Interviewer: The starting design is a 91-residue minibinder against a bacterial four helix bundle protein.

The target sequence: MKDHKELDVWKNSIDLVTEIYRLSASFPREEVYGLTGQMRRAAVSIPSNIAEGAARNTSKEFVQFLFIALGSAAELETQLIIAERLGFGDNHTETAHRVLAIKQMLNGLIRHYRTKGNANV

The binder sequence: MTALEKALDLIRVILERGEITKEEFDELVRLLKEYKKENGNDFYGLFKAVLEVIKENPDREKGMYLLQGVLSIFFGEDEDEVFEFMKKFLQ

Structure prediction before any mutation:
């Protein structure tokens, strides 16, 4: 990571992965390849794409990966709603707030690097 | 070599070959338990290290499934279920 803001969103997204594993551990066994697997995949994709983008050489490439991470966060947000409606897991409100905070941090980074996006500075 | 370094080497071999044997899975479980015993809750370090190995391999989808399996092992989930998950998605 290049600076503390990028590191902060990455660490927060890693903490979210931990929470999704804890939350989905109680899901019905039938969901291992369904909702459980899909939520865990979406969750791990967030920090993975932040790290991938941060390792790239240009702001344009970083923004591409940040958009992918944002998409995974939006997917996870929907899956949390579904899990809650099905009665799976717990702590849904707090977890949804974590996802929202990460989405806001990702949007902030995207805006920042888009204004730098064509800069040969 | 540390337990983490041995686990990463094994992960690299599994990804390059595109499949996991029961023997490799059992060894991975042993190494991750040893890592956890030696390092406690260094979850950030584990996640970062596994991601770096995954980035070396062009098949990022298999790499992400492997990461999911590693995390399931680390969090102490049912080993038979984790092995079947990894076997299914790495092939």
């Amino acid at each position: 990571m290049k600076d503390h803001k990028e590191l902060d969103v990455w660490k927060n997204s890693i903490d979210l992965v931990t929470e999704i594993y804890r939350l989905s551990a109680s899901f019905p066994r039938e969901e291992v390849y369904g909702l459980t697997g899909q939520m865990r995949r979406a969750a791990v994709s967030i920090p993975s794409n932040i790290a991938e983008g941060a390792a790239r050489n240009t702001s344009k490439e970083f923004v591409q990966f940040l958009f992918i991470a944002l998409g995974s966060a939006a997917e996870l947000e929907t899956q949390l709603i579904i899990a809650e409606r099905l009665g799976f897991g717990d702590n849904h409100t707090e977890t949804a707030h974590r996802v929202l905070a990460i989405k806001q941090m990702l949007n902030g980074l995207i805006r920042h690097y888009r204004t730098k996006g064509n800069a040969n500075v | 070599m540390t337990a983490l370094e041995k686990a990463l080497d094994l992960i690299r071999v599994i990804l390059e070959r595109g499949e996991i044997t029961k023997e490799e899975f059992d060894e991975l479980v042993r190494l991750l338990k040893e890592y956890k015993k030696e390092n406690g809750n260094d979850f950030y370090g584990l996640f970062k290290a596994v991601l770096e190995v995954i980035k070396e391999n062009p098949d990022r989808e298999k790499g992400m499934y492997l990461l999911q399996g590693v995390l399931s092992i680390f969090f102490g989930e049912d080993e038979d279920e984790v092995f079947e998950f990894m076997k299914k998605f790495l092939q």

How does the binder sit?

Designer: Its helices 3 and 4 lie against a helical target face that includes W10, I14, Y21, V44 and S48, while helix 5 covers the target's loop residue Y33. Salt bridges reach the target's R29, R40 and E52. Every structure and effect here comes from computational prediction, with nothing measured in a lab.

Interviewer: What does L51N do? The binder's L51, in helix 3, rests against the target's S48.

Designer: Computed binding holds about level. The asparagine keeps that contact and adds a hydrogen bond to S48, while the binder's E61 gains a salt bridge to the target's R41. The position seems to accept either side chain. The starting design remains the template, the best so far, on which mutations are made.

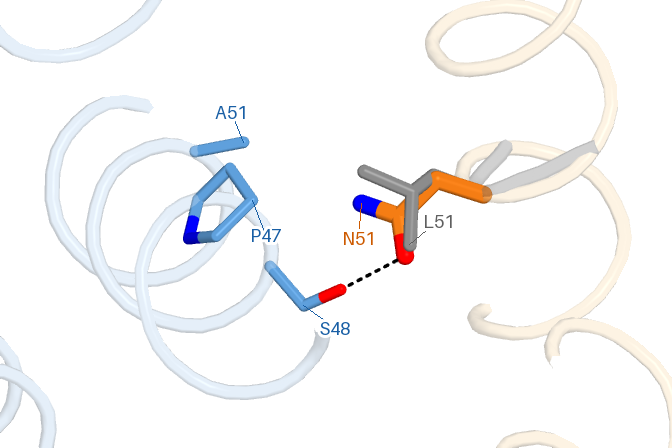
L51N beside target P47, S48 and A51, with the old side chain gray, the new one orange and target residues blue. In every panel, a dashed line is a polar contact in that particular model; only those that persist from model to model count as bonds in the text.

Interviewer: And F85W, where helix 5 meets the target's Y33?

Designer: Computed binding goes up, and this design becomes the template. Tryptophan also lies against Y33, and its broader ring may cover the tyrosine better. The gain comes despite a lost hydrogen bond between the binder's Y65 and the target's R41.

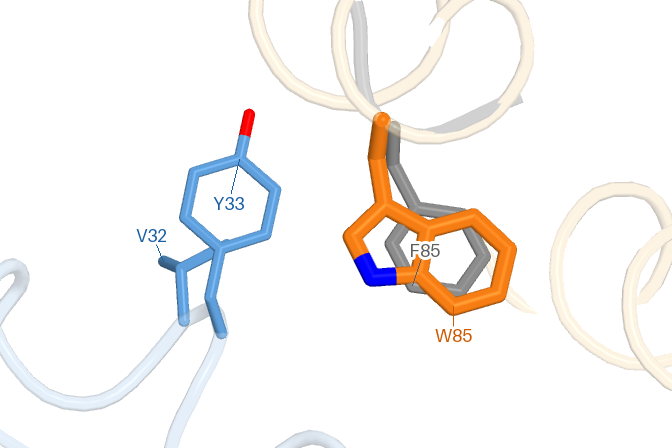
F85W with target V32 and Y33.

Interviewer: What about F47H with K88L? The binder's F47 touches the target's I14, V44 and P47, and its K88 touches Y33.

Designer: Computed binding drops sharply. Leucine still reaches Y33. Histidine hydrogen-bonds to the target's S48 and meets W10 but leaves V44, and helix 4 loses some packing. A polar ring may suit this hydrophobic patch poorly, though either mutation could contribute.

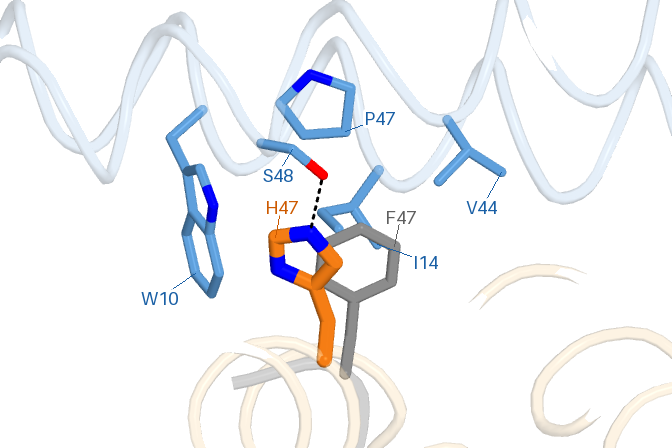
F47H among target W10, I14, V44, P47 and S48.

Interviewer: In helix 4, L67 contacts the target's V44, while Q68 hydrogen-bonds to the target's Y21 and R41. How do L67I and Q68N fare together?

Designer: They send computed binding far down. Isoleucine keeps V44, and asparagine keeps the backbone hydrogen bond to Y21 but loses R41. The shorter amide may lack reach, or the branched isoleucine may fit the helix poorly.

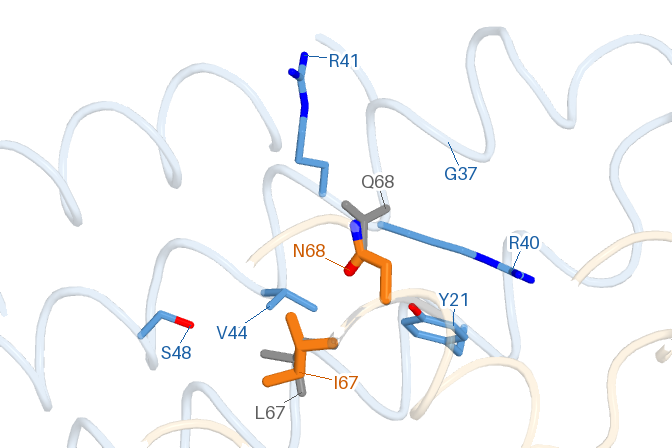
Q68N and L67I near target Y21, R41 and V44.

Interviewer: Suppose F47A comes alone, replacing the ring that meets the target's I14, V44 and P47?

Designer: There is a large fall in computed binding. Alanine only grazes the target's W10 and I14, probably leaving a hollow where the ring filled the interface.

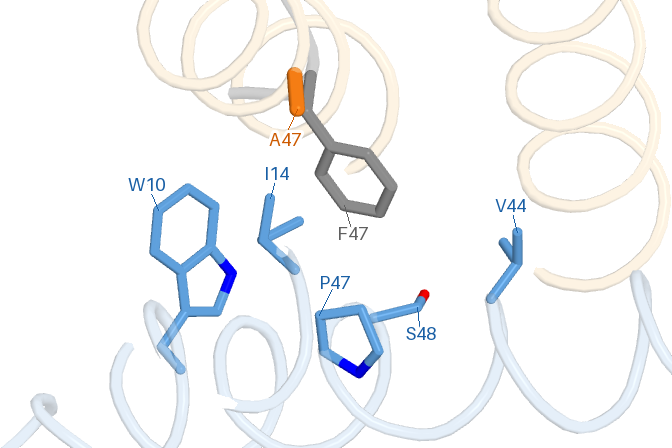
F47A with target W10, I14, V44 and P47.

Interviewer: How about E61A with S72T? The binder's E61 pairs with the target's R41, and its S72 just brushes Y21 and R40.

Designer: Computed binding goes down steeply, and the binder can no longer be placed reliably. Losing the salt bridge or crowding helix 4 with an extra methyl group could be responsible; this design cannot separate them.

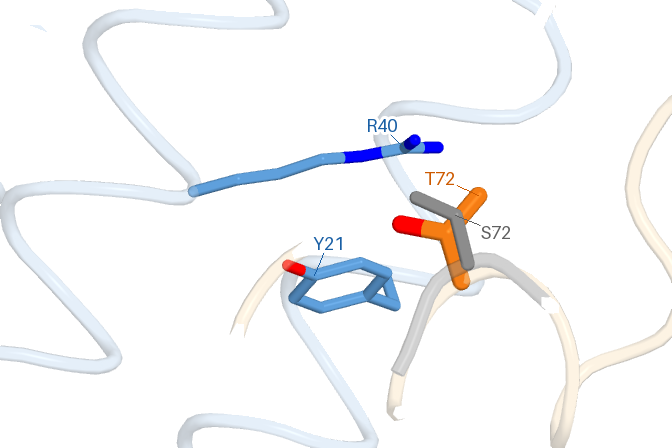
S72T beside target Y21 and R40.

Interviewer: F43, in helix 3, leans on the target's I14. What happens with F43D?

Designer: Computed binding rises, so the template now carries F43D as well as F85W. Aspartate trades the I14 contact for a hydrogen bond to the target's T18. That hydroxyl plausibly makes this spot a good home for a small polar acceptor.

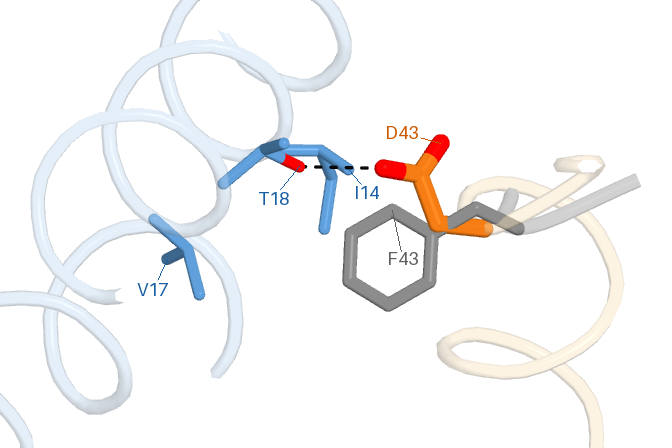
F43D with target I14, V17 and T18.

Interviewer: And K55D with Q68V? The binder's K55 skims the target's E52 and A55, while its Q68 engages Y21 and R41.

Designer: Computed binding ends up much lower. The binder shifts to a different pose, and neither new residue holds a consistent contact. Aspartate may repel E52, and valine lacks glutamine's reach and amide, but their shares of the loss are unknown.

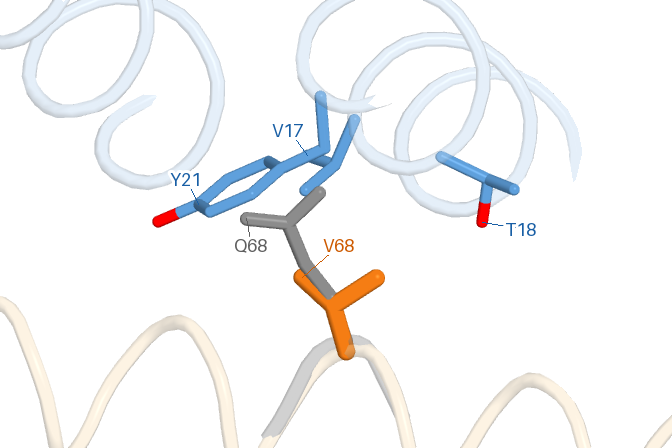
Q68V near target V17, T18 and Y21, with the old binder laid onto the new pose.

Interviewer: What of K48E with F75D? The lysine lies against the target's W10, and the phenylalanine, in helix 4, against T18 and Y21.

Designer: Computed binding falls a long way, with no dependable placement of the binder. Both mutations put negative charge beside aromatic target residues, which probably costs packing, though neither is tested alone.

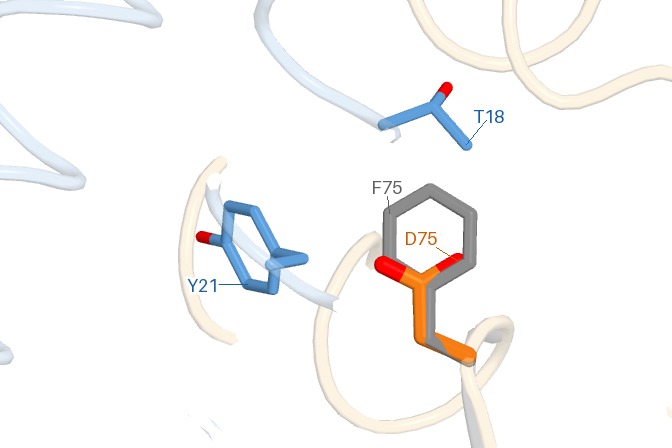
F75D by target T18 and Y21, with the variant laid onto the earlier design's pose.

Interviewer: The binder's Y44 spans the target's W10, K11 and I14 and hydrogen-bonds to D15. Its loop residue E77 pairs with the target's R40. What do Y44D and E77A do?

Designer: Together they cut computed binding heavily, and the pose becomes uncertain. The design gives up a broad aromatic contact and a salt bridge, and could bring like charges together at D15. Any of these might matter.

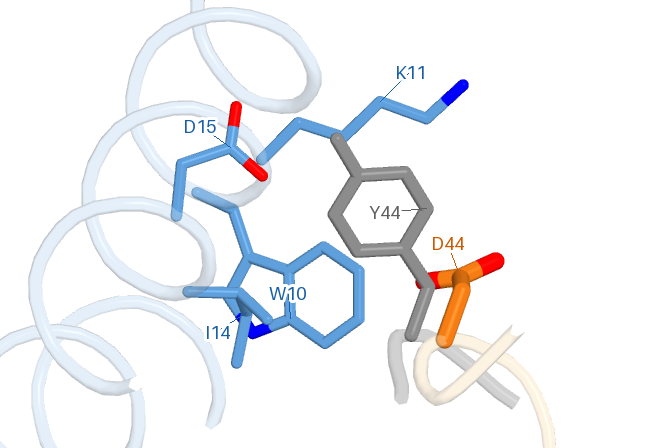
Y44D by target W10, K11, I14 and D15, with the variant laid onto the earlier design's pose.

Interviewer: And L71Y, where helix 4 touches the target's Y21?

Designer: Computed binding plunges. No trustworthy pose emerges, so contacts cannot explain it, but tyrosine may be too bulky or polar for the space leucine fills.

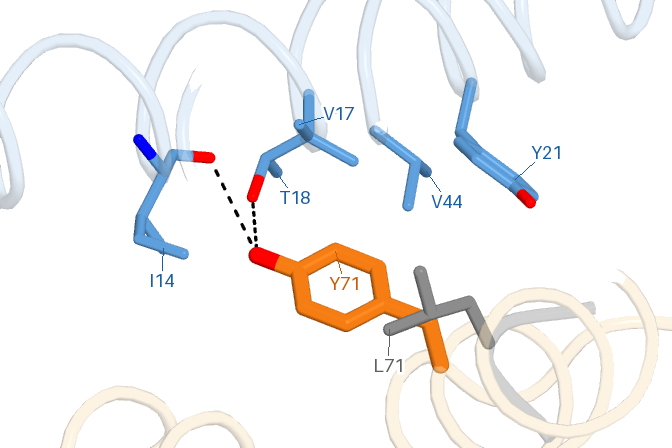
L71Y among target I14, V17, T18, Y21 and V44.

Interviewer: What does E77R do by itself, at the salt bridge to the target's R40?

Designer: It takes computed binding far down and leaves the binder's position unresolved. Reversing the charge probably turns attraction to R40 into repulsion.

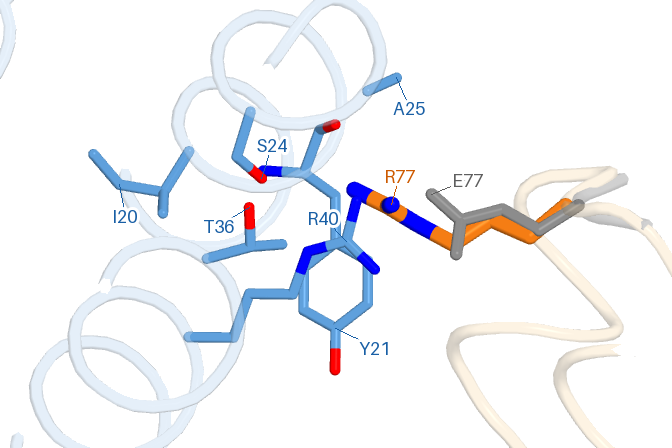
E77R near target Y21, T36 and R40, with the variant laid onto the earlier design's pose.

Interviewer: Now L51N comes with K55M. The leucine touches the target's S48, and the lysine lightly meets E52 and A55. What follows?

Designer: Computed binding goes up, and both mutations join the template. Asparagine hydrogen-bonds to S48 and methionine settles against E52. The binder's M64 also reaches the target's S45, although its R60 now sits near the like-charged target R56. L51N alone was neutral on an earlier template, so methionine's packing or the combination may be what helps.

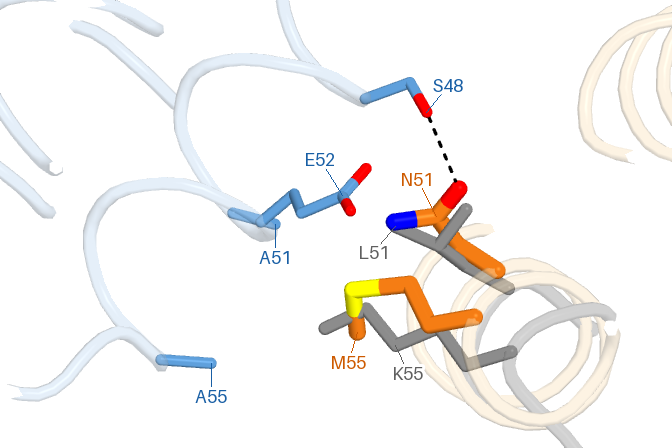
L51N and K55M with target S48, A51, E52 and A55.

Interviewer: M64, in helix 4, now lies across the target's R41, V44, S45 and S48. What about M64S?

Designer: The loss in computed binding is large. Serine scarcely reaches V44, and the binder's Y44, F47 and Q68 also lose contacts. The long, flexible methionine seems to help seat the surrounding interface.

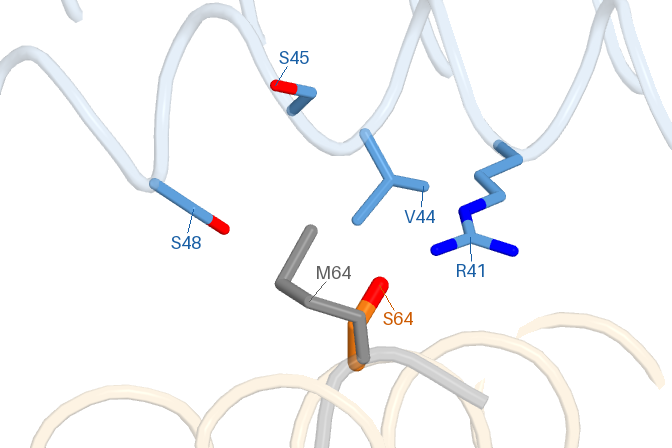
M64S facing target R41, V44, S45 and S48.

Interviewer: And E81N, at the salt bridge from helix 5 to the target's R29?

Designer: Computed binding is essentially unchanged, so the template keeps E81. Asparagine hydrogen-bonds to R29, which may make up for the lost charge pairing.

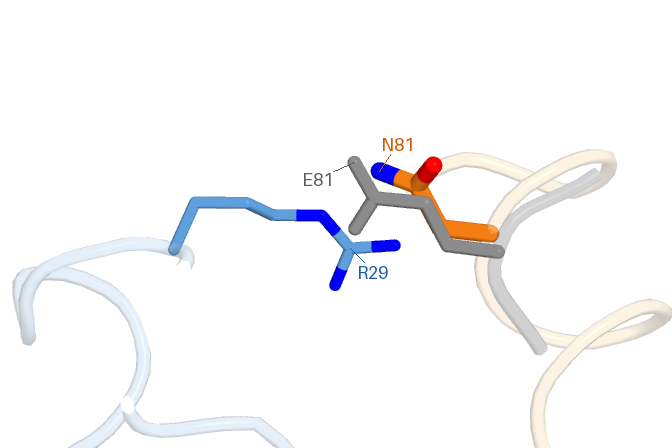
E81N beside target R29.

Interviewer: F89, also in helix 5, rests on the target's Y33. How does F89Y fare?

Designer: It leaves computed binding about where it was, and is not carried forward. The ring still meets Y33, and the hydroxyl appears to add little.

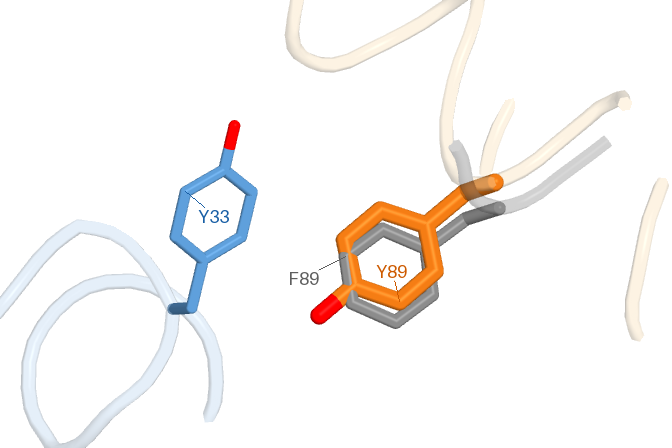
F89Y beside target Y33.

Interviewer: What about F47Y? That phenylalanine currently touches the target's I14, V44, P47 and S48.

Designer: Computed binding goes down, even though tyrosine hydrogen-bonds to S48 and the backbone of V44. Burying its hydroxyl may cost more than those bonds return. Together with the alanine and histidine designs, this suggests a preference for a large nonpolar ring.

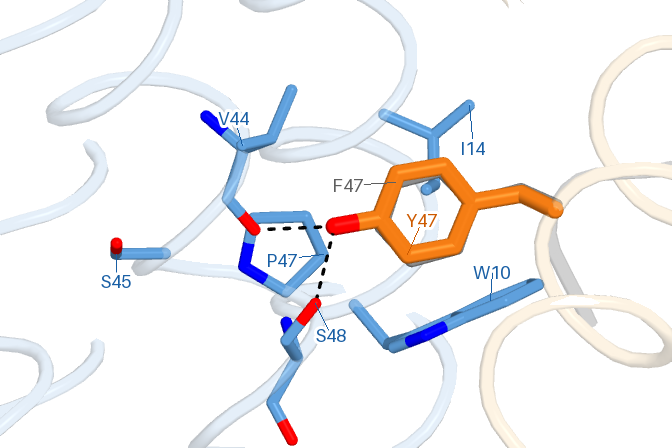
F47Y among target I14, V44, P47 and S48.

Interviewer: And L67K, where the leucine sits against the target's V44?

Designer: Computed binding declines. Lysine keeps V44 and hydrogen-bonds to the target's S48, but the binder's N51 and M64 both lose hold of that serine. The new charge probably displaces better-fitting neighbours.

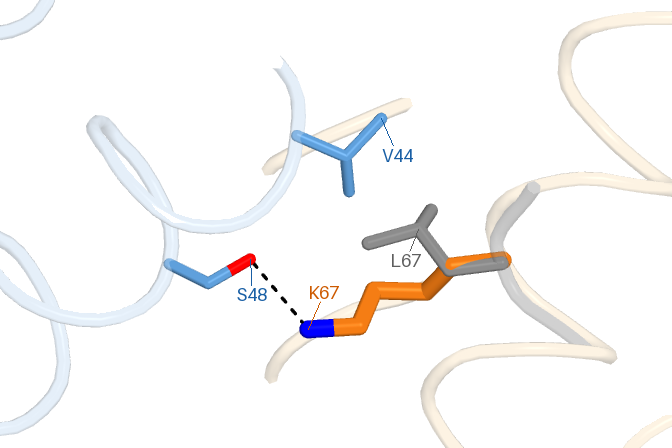
L67K with target V44 and S48.

Interviewer: Which design comes out best overall?

Designer: The one carrying F43D, L51N, K55M and F85W. Its computed binding is far above that of the start, and its interface is predicted with confidence.

Its sequence: MTALEKALDLIRVILERGEITKEEFDELVRLLKEYKKENGNDDYGLFKAVNEVIMENPDREKGMYLLQGVLSIFFGEDEDEVFEWMKKFLQ

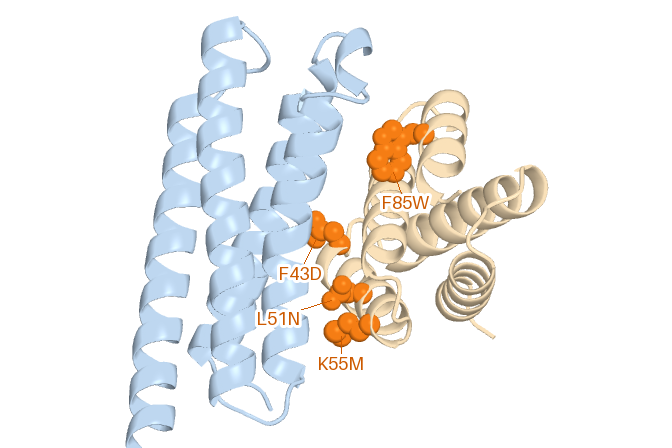
The whole final complex, with the target pale blue, the binder pale orange and side chains that differ from the start as orange spheres.

Interviewer: So what does this target want from a binder?

Designer: The predictions favor a closely fitted hydrophobic centre: binder F47 against the target's I14, V44 and P47, binder M64 and L67 around V44, and binder L71 on the target's Y21. The best design also keeps Y44, Q68 and F75, though these change only in paired mutations, so their individual importance is less certain.

Around that centre, the predictions favor tryptophan at binder position 85 against the target's Y33, aspartate at 43 for T18, glutamate at 77 for R40, and asparagine at 51 together with methionine at 55 along S48 and E52. Position 81 tolerates a neutral amide, and 89 a tyrosine. They disfavor shrinking the central side chains, adding hydroxyls or charge among them, and facing R40 with a positive residue. An extra hydrogen bond in the centre is no assurance of better computed binding.